User: The target is endo-polygalacturonase from Diabrotica virgifera virgifera.

Target sequence: MVFNGIKCTGSHGLSFSAGSNTNDHAKYATINNITFSNCELKDGAIGIHVKTKRGTGLITNVTYDHITMTGMQKDGIYINQDYGDVGNTTRDFQITNLKVSNVEGSIHGKGARAVHIVCNDKKCANWQWSNIDISGGAKDYCNFHPTGFDC

Starting nanobody, numbered sequentially: QVQLQESGGGLVQAGGSLKLSCTASGLTDDITAMGWFRQIARKKREFVASIGINSGRTNYLDSVKGRFIISRDDAKNTLYLQMNSLKPEDTAVYYCAALEDYGLSTNAELYDYWGQGTQVTVSS

Predicted starting complex, target first:
Amino acid sequence: MVFNGIKCTGSHGLSFSAGSNTNDHAKYATINNITFSNCELKDGAIGIHVKTKRGTGLITNVTYDHITMTGMQKDGIYINQDYGDVGNTTRDFQITNLKVSNVEGSIHGKGARAVHIVCNDKKCANWQWSNIDISGGAKDYCNFHPTGFDC
Amino acid sequence: QVQLQESGGGLVQAGGSLKLSCTASGLTDDITAMGWFRQIARKKREFVASIGINSGRTNYLDSVKGRFIISRDDAKNTLYLQMNSLKPEDTAVYYCAALEDYGLSTNAELYDYWGQGTQVTVSS
Repeated sequence: MVFNGIKCTGSHGLSFSAGSNTNDHAKYATINNITFSNCELKDGAIGIHVKTKRGTGLITNVTYDHITMTGMQKDGIYINQDYGDVGNTTRDFQITNLKVSNVEGSIHGKGARAVHIVCNDKKCANWQWSNIDISGGAKDYCNFHPTGFDC
Repeated sequence: QVQLQESGGGLVQAGGSLKLSCTASGLTDDITAMGWFRQIARKKREFVASIGINSGRTNYLDSVKGRFIISRDDAKNTLYLQMNSLKPEDTAVYYCAALEDYGLSTNAELYDYWGQGTQVTVSS
């Protein structure tokens, strides 16, 4: 699935989610082959947002390339296995082969972070990131470190 | 549309207690946390307490830790703040707030929805 040339103002950004707020939908979920390229975002909440809740599954082969984001009110890039504050025990989705390249822009929220990664290092692997230049906000946070990006 | 309404404020003597309530309507699956903030005069809103909608995990401002207890009643969509051992410096307008599409935060600037506030006055 390819999303090319998206332009948005005041949106929730380039996002997708997996899992549930409840424990009981134990179906294994797979998200594979998503590409966002040549996208421009202005004055939205979060630019790039990958979200997982409760459950298990695989998110793999996801690419963000040539993304411009300006005036973000919250984080620039937020990869969050604890979306909805479901707790550490729900960080069971595998997120592999996440490529993020040529991302530039700014965030305005002073308590927001340009890059914010909340990921179980036993479930996250092969993230190749390059040429990330997002200004503003507080210090980056990463509990898992992509290759090619100094957090 | 998310709407928040505080109640339970008032005048209380130092050492006394109050329980604030915040009724919520229109909460969506994207609301990740709720919290209490307070504002004295024209100063910035100060974080008081927060709670995660799904985990129940709480955070407190250091100066209220052990005196204030945040809680939620999911069935009534109501957020509470039990305030014990109140001090004159706790005098403020208290705001209920909700955080969308994020995680937990103590930063008021990230919260999306706000109530109109309720006055708490602690006399010495």

Reply: All structures and binding outcomes here are predicted from models of the complex, not measured.

User: In the binder's CDR2, Asn54 hydrogen-bonds to the backbone of target Gly84 and rests against Val86. What does N54Y do?

Reply: It gives a predicted gain and becomes the working design. Tyr54 lies against target Asn21 and Thr22 and hydrogen-bonds to Asn21, as does the backbone of binder Asp29. Reaching this loop apparently outweighs binder Ser55 losing some contacts with target Asp85.

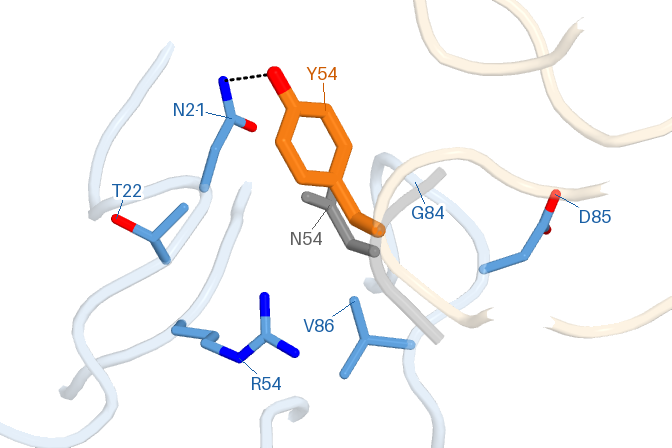
N54Y near target Asn21, Thr22 and Gly84, with the old side chain gray, the new one orange and target residues blue. Each close-up shows one of several predicted models, with close polar atoms joined by dashes; the text follows the consensus of the predictions, so the two can differ.

User: Gly103 in CDR3 only grazes target Tyr78 and Asp85. How does G103Y fare?

Reply: It is predicted to stabilize the complex and is carried forward. The ring meets target His116, probably covering surface that glycine leaves bare.

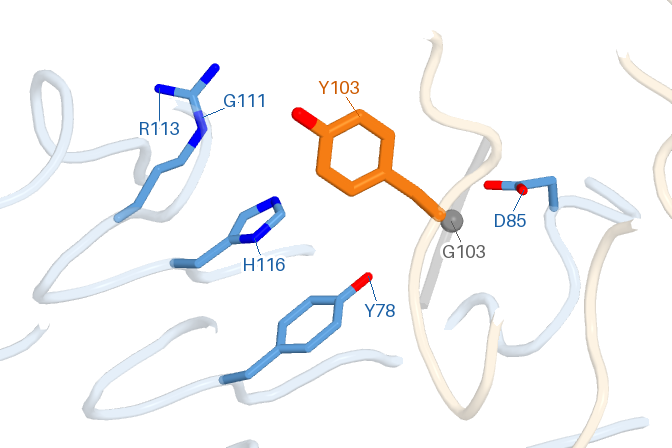
G103Y with target Tyr78, Asp85 and His116.

User: Asp101 in CDR3 forms a salt bridge with target Lys51, hydrogen-bonds to Tyr83 and touches His49. What about D101M?

Reply: The mutant scores below the working design. Methionine touches target His12 instead, which probably cannot repay the lost charge pairing and hydrogen bond.

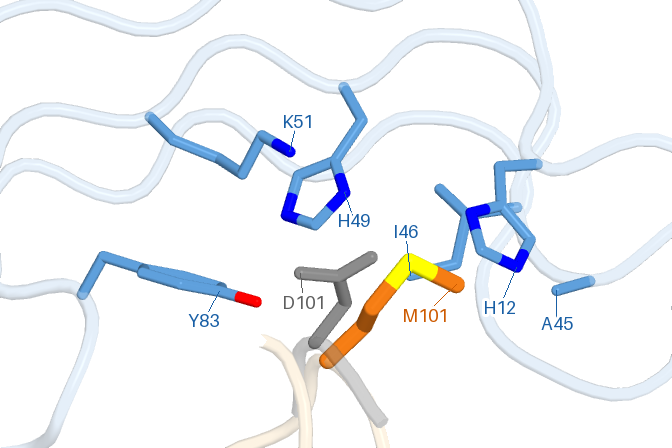
D101M with target His12, Lys51 and Tyr83.

User: Leu110 in CDR3 sits loosely near target Lys74, Gly111 and Ala112. And L110F?

Reply: This mutation is predicted to improve binding and joins the working design. Phe110 presses against all three, and its backbone hydrogen-bonds to Lys74. The broader side chain seems to fill this spot better.

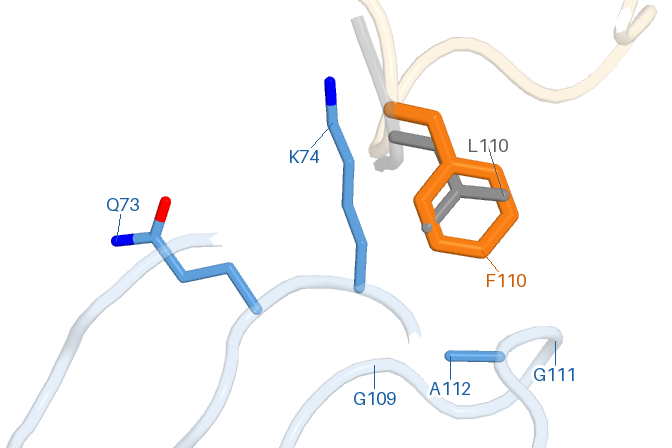
L110F with target Lys74, Gly111 and Ala112.

User: Ser55 in CDR2 now leans on target Val86. What happens with S55D?

Reply: A large predicted loss. The mutant cannot be placed reliably on the target, so its contacts are unknown. Repulsion from nearby target Asp85 is one possible cause.

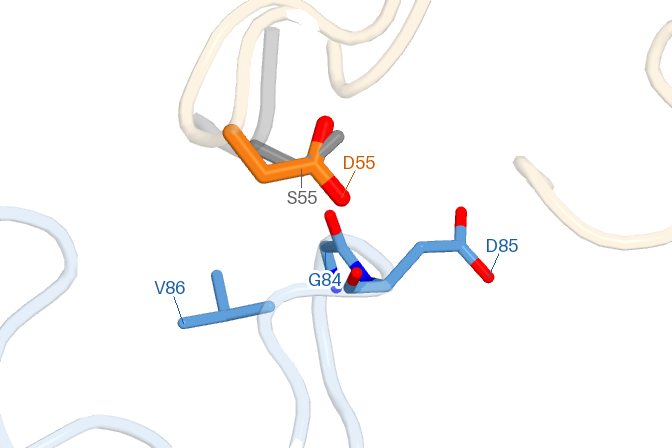
S55D laid onto the earlier design's pose, with target Gly84, Asp85 and Val86.

User: Binder Tyr103 rests on target His116. What if Y103F removes its hydroxyl?

Reply: Predicted binding is essentially unchanged, and tyrosine stays. Phenylalanine keeps the His116 contact, suggesting that the ring is what matters.

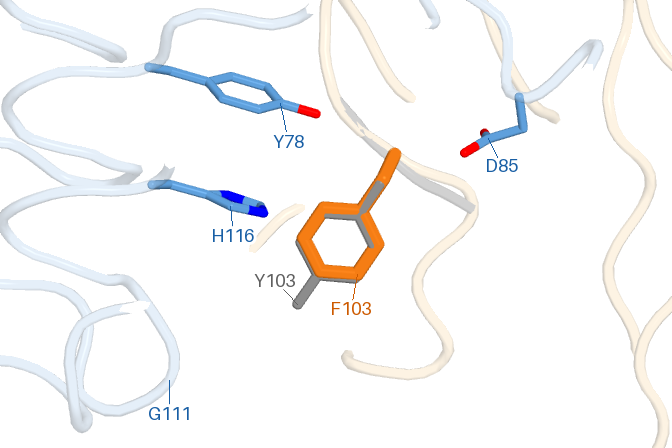
Y103F with target Tyr78 and His116.

User: Asn107 in CDR3 just brushes target Gly111. Does N107D matter?

Reply: It scores about level with the working design and is not kept. Aspartate finds no lasting partner, so this position probably contributes little.

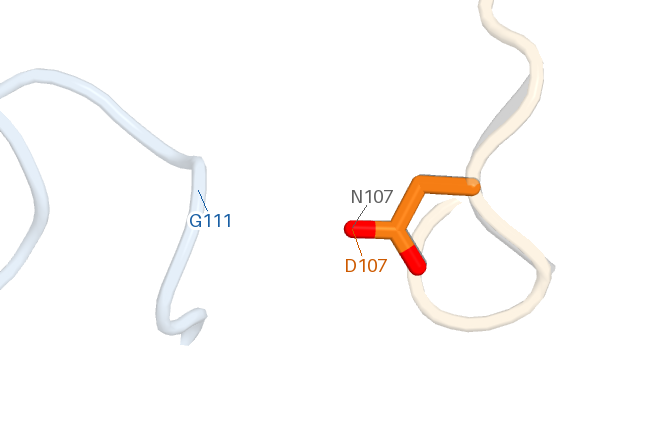
N107D with target Gly111.

User: Back at binder Asp101, with its bonds to target Lys51 and Tyr83, what does D101F do?

Reply: It is predicted to impair binding. Like methionine, phenylalanine touches target His12 and gives up both bonds. Hydrophobic bulk seems a poor substitute for a carboxylate here.

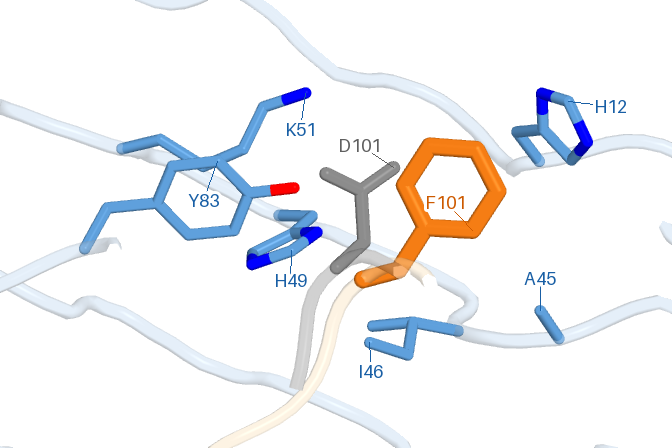
D101F with target His12, Lys51 and Tyr83.

User: Binder Tyr54 contacts target Asn21 and Thr22, and its backbone bonds to target Arg54. What about reverting it with Y54N?

Reply: The mutant scores far below the working design. Asparagine still touches Asn21 and bonds to target Gly84 and Asp85, but the Thr22 contact and the hydrogen bonds to Asn21 and Arg54 vanish. The tyrosine's reach likely matters more than these replacement bonds.

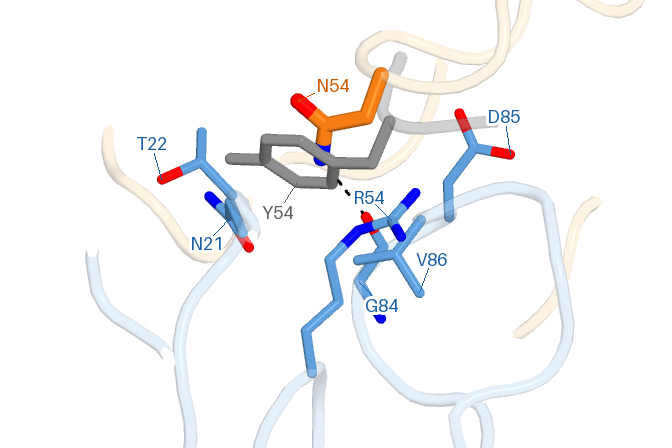
Y54N with target Asn21, Thr22, Gly84 and Asp85.

User: And Y54S, replacing that same tyrosine beside target Asn21 and Thr22?

Reply: That is a predicted loss. Serine makes only glancing contacts, presumably being too short to span the gap. The contacts don't explain why it costs less than asparagine.

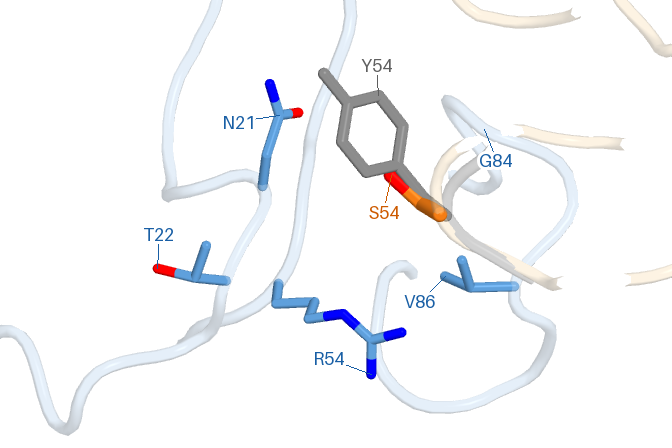
Y54S with target Asn21, Thr22 and Arg54.

User: Tyr102 in CDR3 nestles among target Lys74, Asp75 and Tyr78, hydrogen-bonding to Asp75. How does Y102R do?

Reply: It is predicted to destabilize the complex severely. Arginine forms a salt bridge with Asp75 and still touches Lys74, but loses Tyr78. Giving up the ring and placing a positive charge beside Lys74 may both hurt.

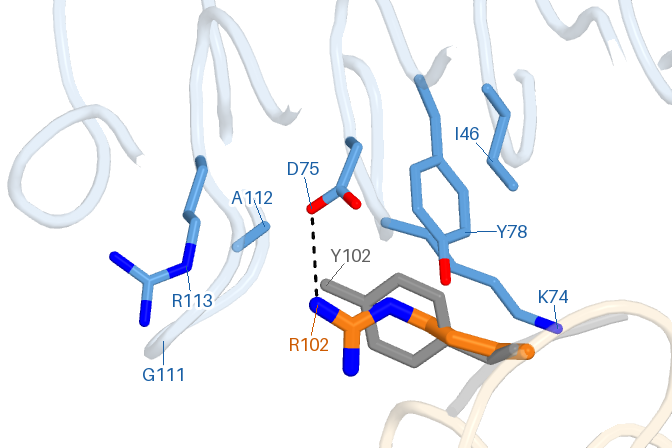
Y102R with target Lys74, Asp75 and Tyr78.

User: Leu104 in CDR3 bonds to target Asp85 through its backbone. What does L104R bring?

Reply: A large predicted loss. The arginine ends up near target Arg113, the backbone bond disappears, and binder Tyr102 loses its Lys74 contact and Asp75 hydrogen bond. Charge repulsion may be displacing the loop.

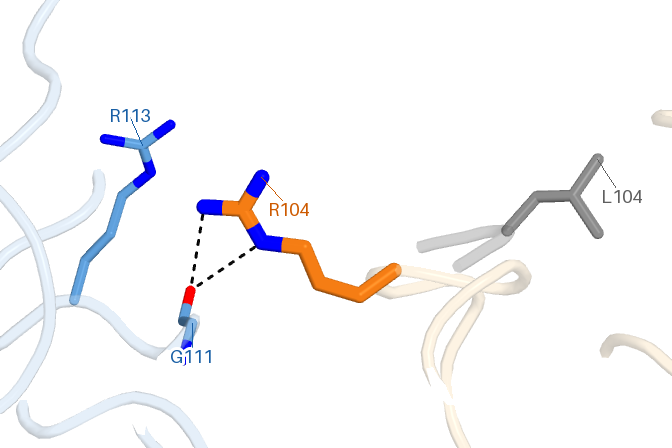
L104R with target Gly111 and Arg113, the old binder laid onto the new pose.

User: Asp29 in CDR1 makes a backbone hydrogen bond to target Asn21. What about D29T?

Reply: There is no appreciable predicted change, and aspartate stays. Threonine only skims target Asn21 and Tyr83, so that bond appears dispensable.

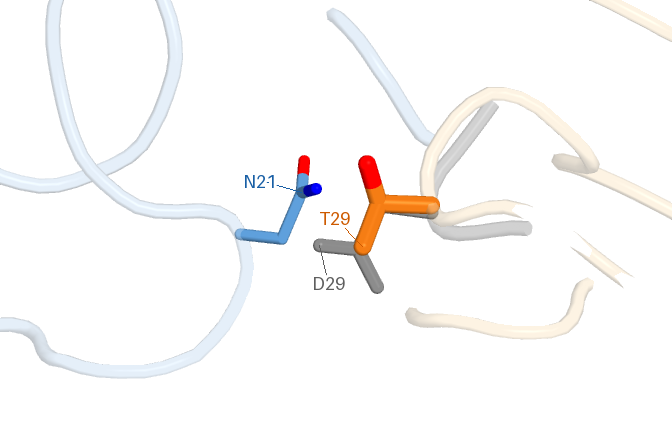
D29T with target Asn21.

User: What does L104M do at the leucine whose backbone bonds to target Asp85?

Reply: It scores about the same as the working design, which keeps leucine. Methionine preserves the bond and also rests against Asp85. An uncharged side chain of similar size seems sufficient.

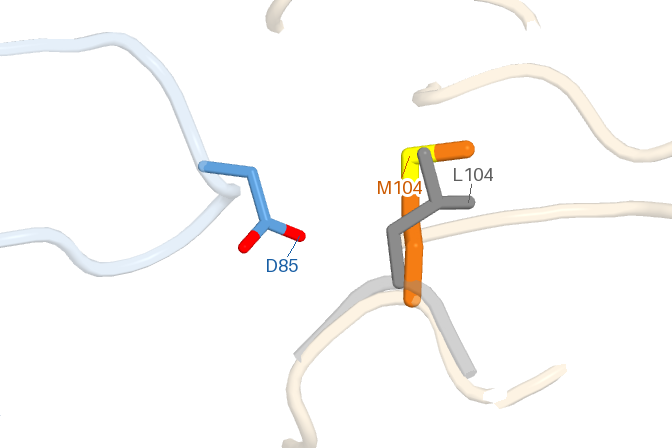
L104M with target Asp85.

User: How does Y102K fare in place of the ring touching target Lys74, Asp75 and Tyr78?

Reply: It is predicted to impair binding sharply. Like arginine, lysine pairs with Asp75, stays against Lys74 and loses Tyr78. A salt bridge apparently cannot compensate for the missing ring in this partly positive site.

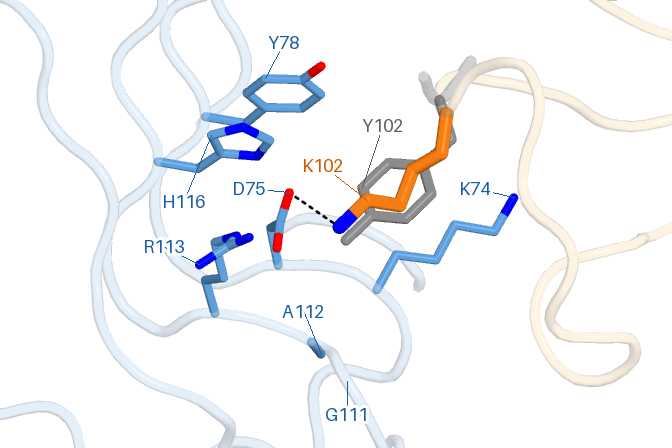
Y102K with target Lys74, Asp75 and Tyr78.

User: Binder Phe110 covers target Lys74, Gly111 and Ala112. What happens with F110V?

Reply: The mutant scores below the working design. Valine touches only Lys74 and loses the backbone bond to it. Together with the leucine result, this suggests the site favors a large, flat side chain.

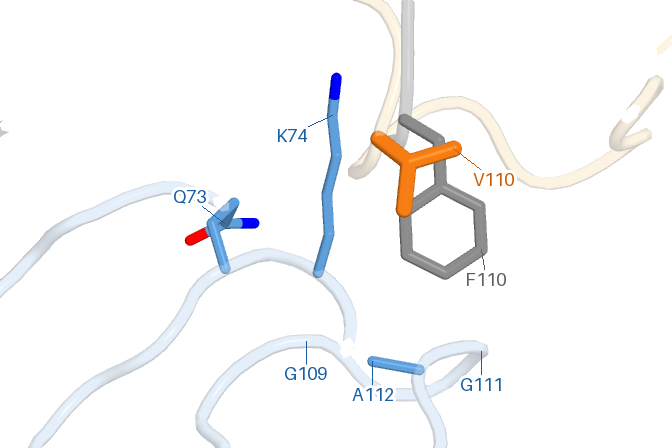
F110V with target Lys74, Gly111 and Ala112.

User: And Y102M, at the tyrosine that bonds to target Asp75 and touches Lys74 and Tyr78?

Reply: It is predicted to destabilize the complex, though less than arginine or lysine. Methionine keeps touching all three and reaches target Ile46, but the hydrogen bond is gone. Tyrosine probably suits this site by combining neutral bulk with a hydroxyl.

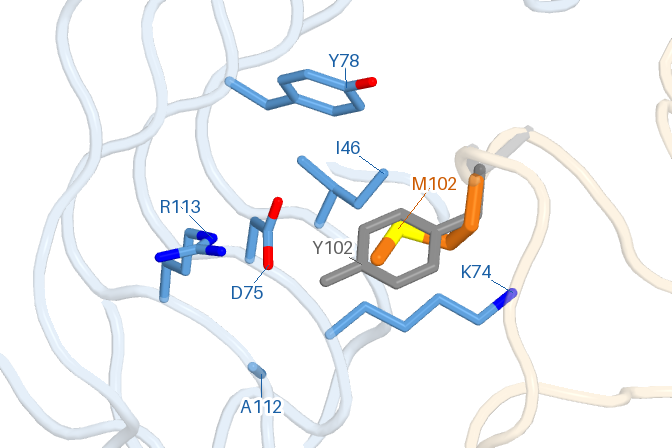
Y102M with target Ile46, Lys74, Asp75 and Tyr78.

User: What does S55N do where the binder's serine meets target Val86?

Reply: It gives a predicted loss. Asparagine trades Val86 for contact with target Asp85 and a hydrogen bond to its backbone. The contacts don't clearly explain the drop, but serine's small size may fit best, with aspartate's charge adding a further penalty.

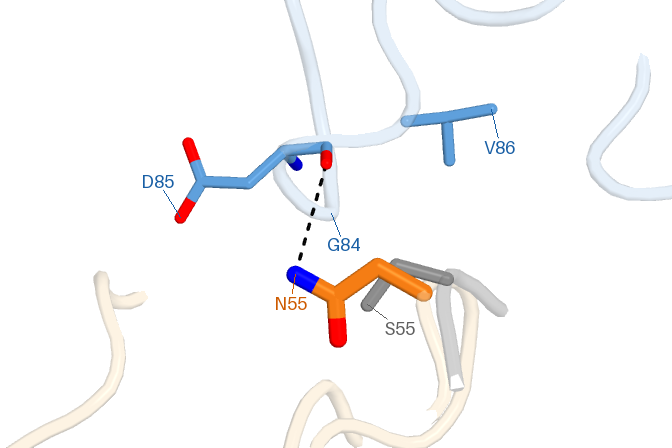
S55N with target Gly84, Asp85 and Val86.

User: Which design comes out best overall?

Reply: The one combining N54Y, G103Y and L110F. It scores far above the starting nanobody, and its interface is modelled with confidence.

Final sequence: QVQLQESGGGLVQAGGSLKLSCTASGLTDDITAMGWFRQIARKKREFVASIGIYSGRTNYLDSVKGRFIISRDDAKNTLYLQMNSLKPEDTAVYYCAALEDYYLSTNAEFYDYWGQGTQVTVSS

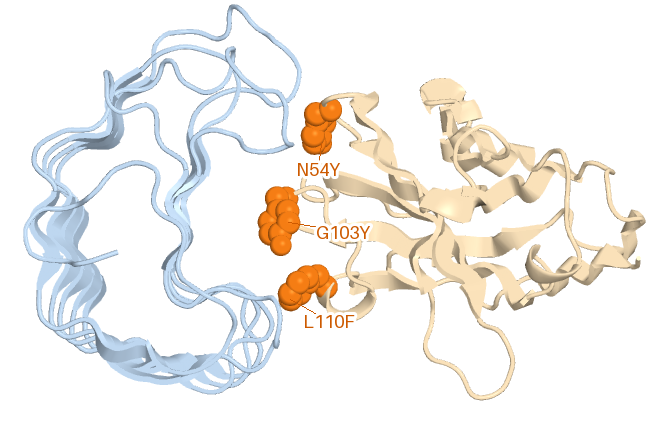
The whole final complex, with the target pale blue, the binder pale orange and side chains that differ from the start as orange spheres.

User: What does this target want from a binder?

Reply: The predictions favor aromatic rings at four binder positions. These are tyrosine at 54 against target Asn21 and Thr22, tyrosine at 102 among target Lys74, Asp75 and Tyr78, tyrosine or phenylalanine at 103 against target His116, and phenylalanine at 110 over target Lys74, Gly111 and Ala112.

They also favor aspartate at binder position 101, paired with target Lys51 and Tyr83, a small serine at 55, and an uncharged leucine or methionine at 104. Positions 29 and 107 each tolerate the one change tried. The backbone of binder Glu100 and the side chain of Asp112 also engage target Lys74, but neither is tested by mutation.

The predictions argue against positive charge at binder positions 102 and 104, aspartate or asparagine at 55, hydrophobic replacements at 101, and smaller side chains at 54, 102 and 110. A new salt bridge or hydrogen bond does not ensure a predicted gain when it costs a well-placed ring.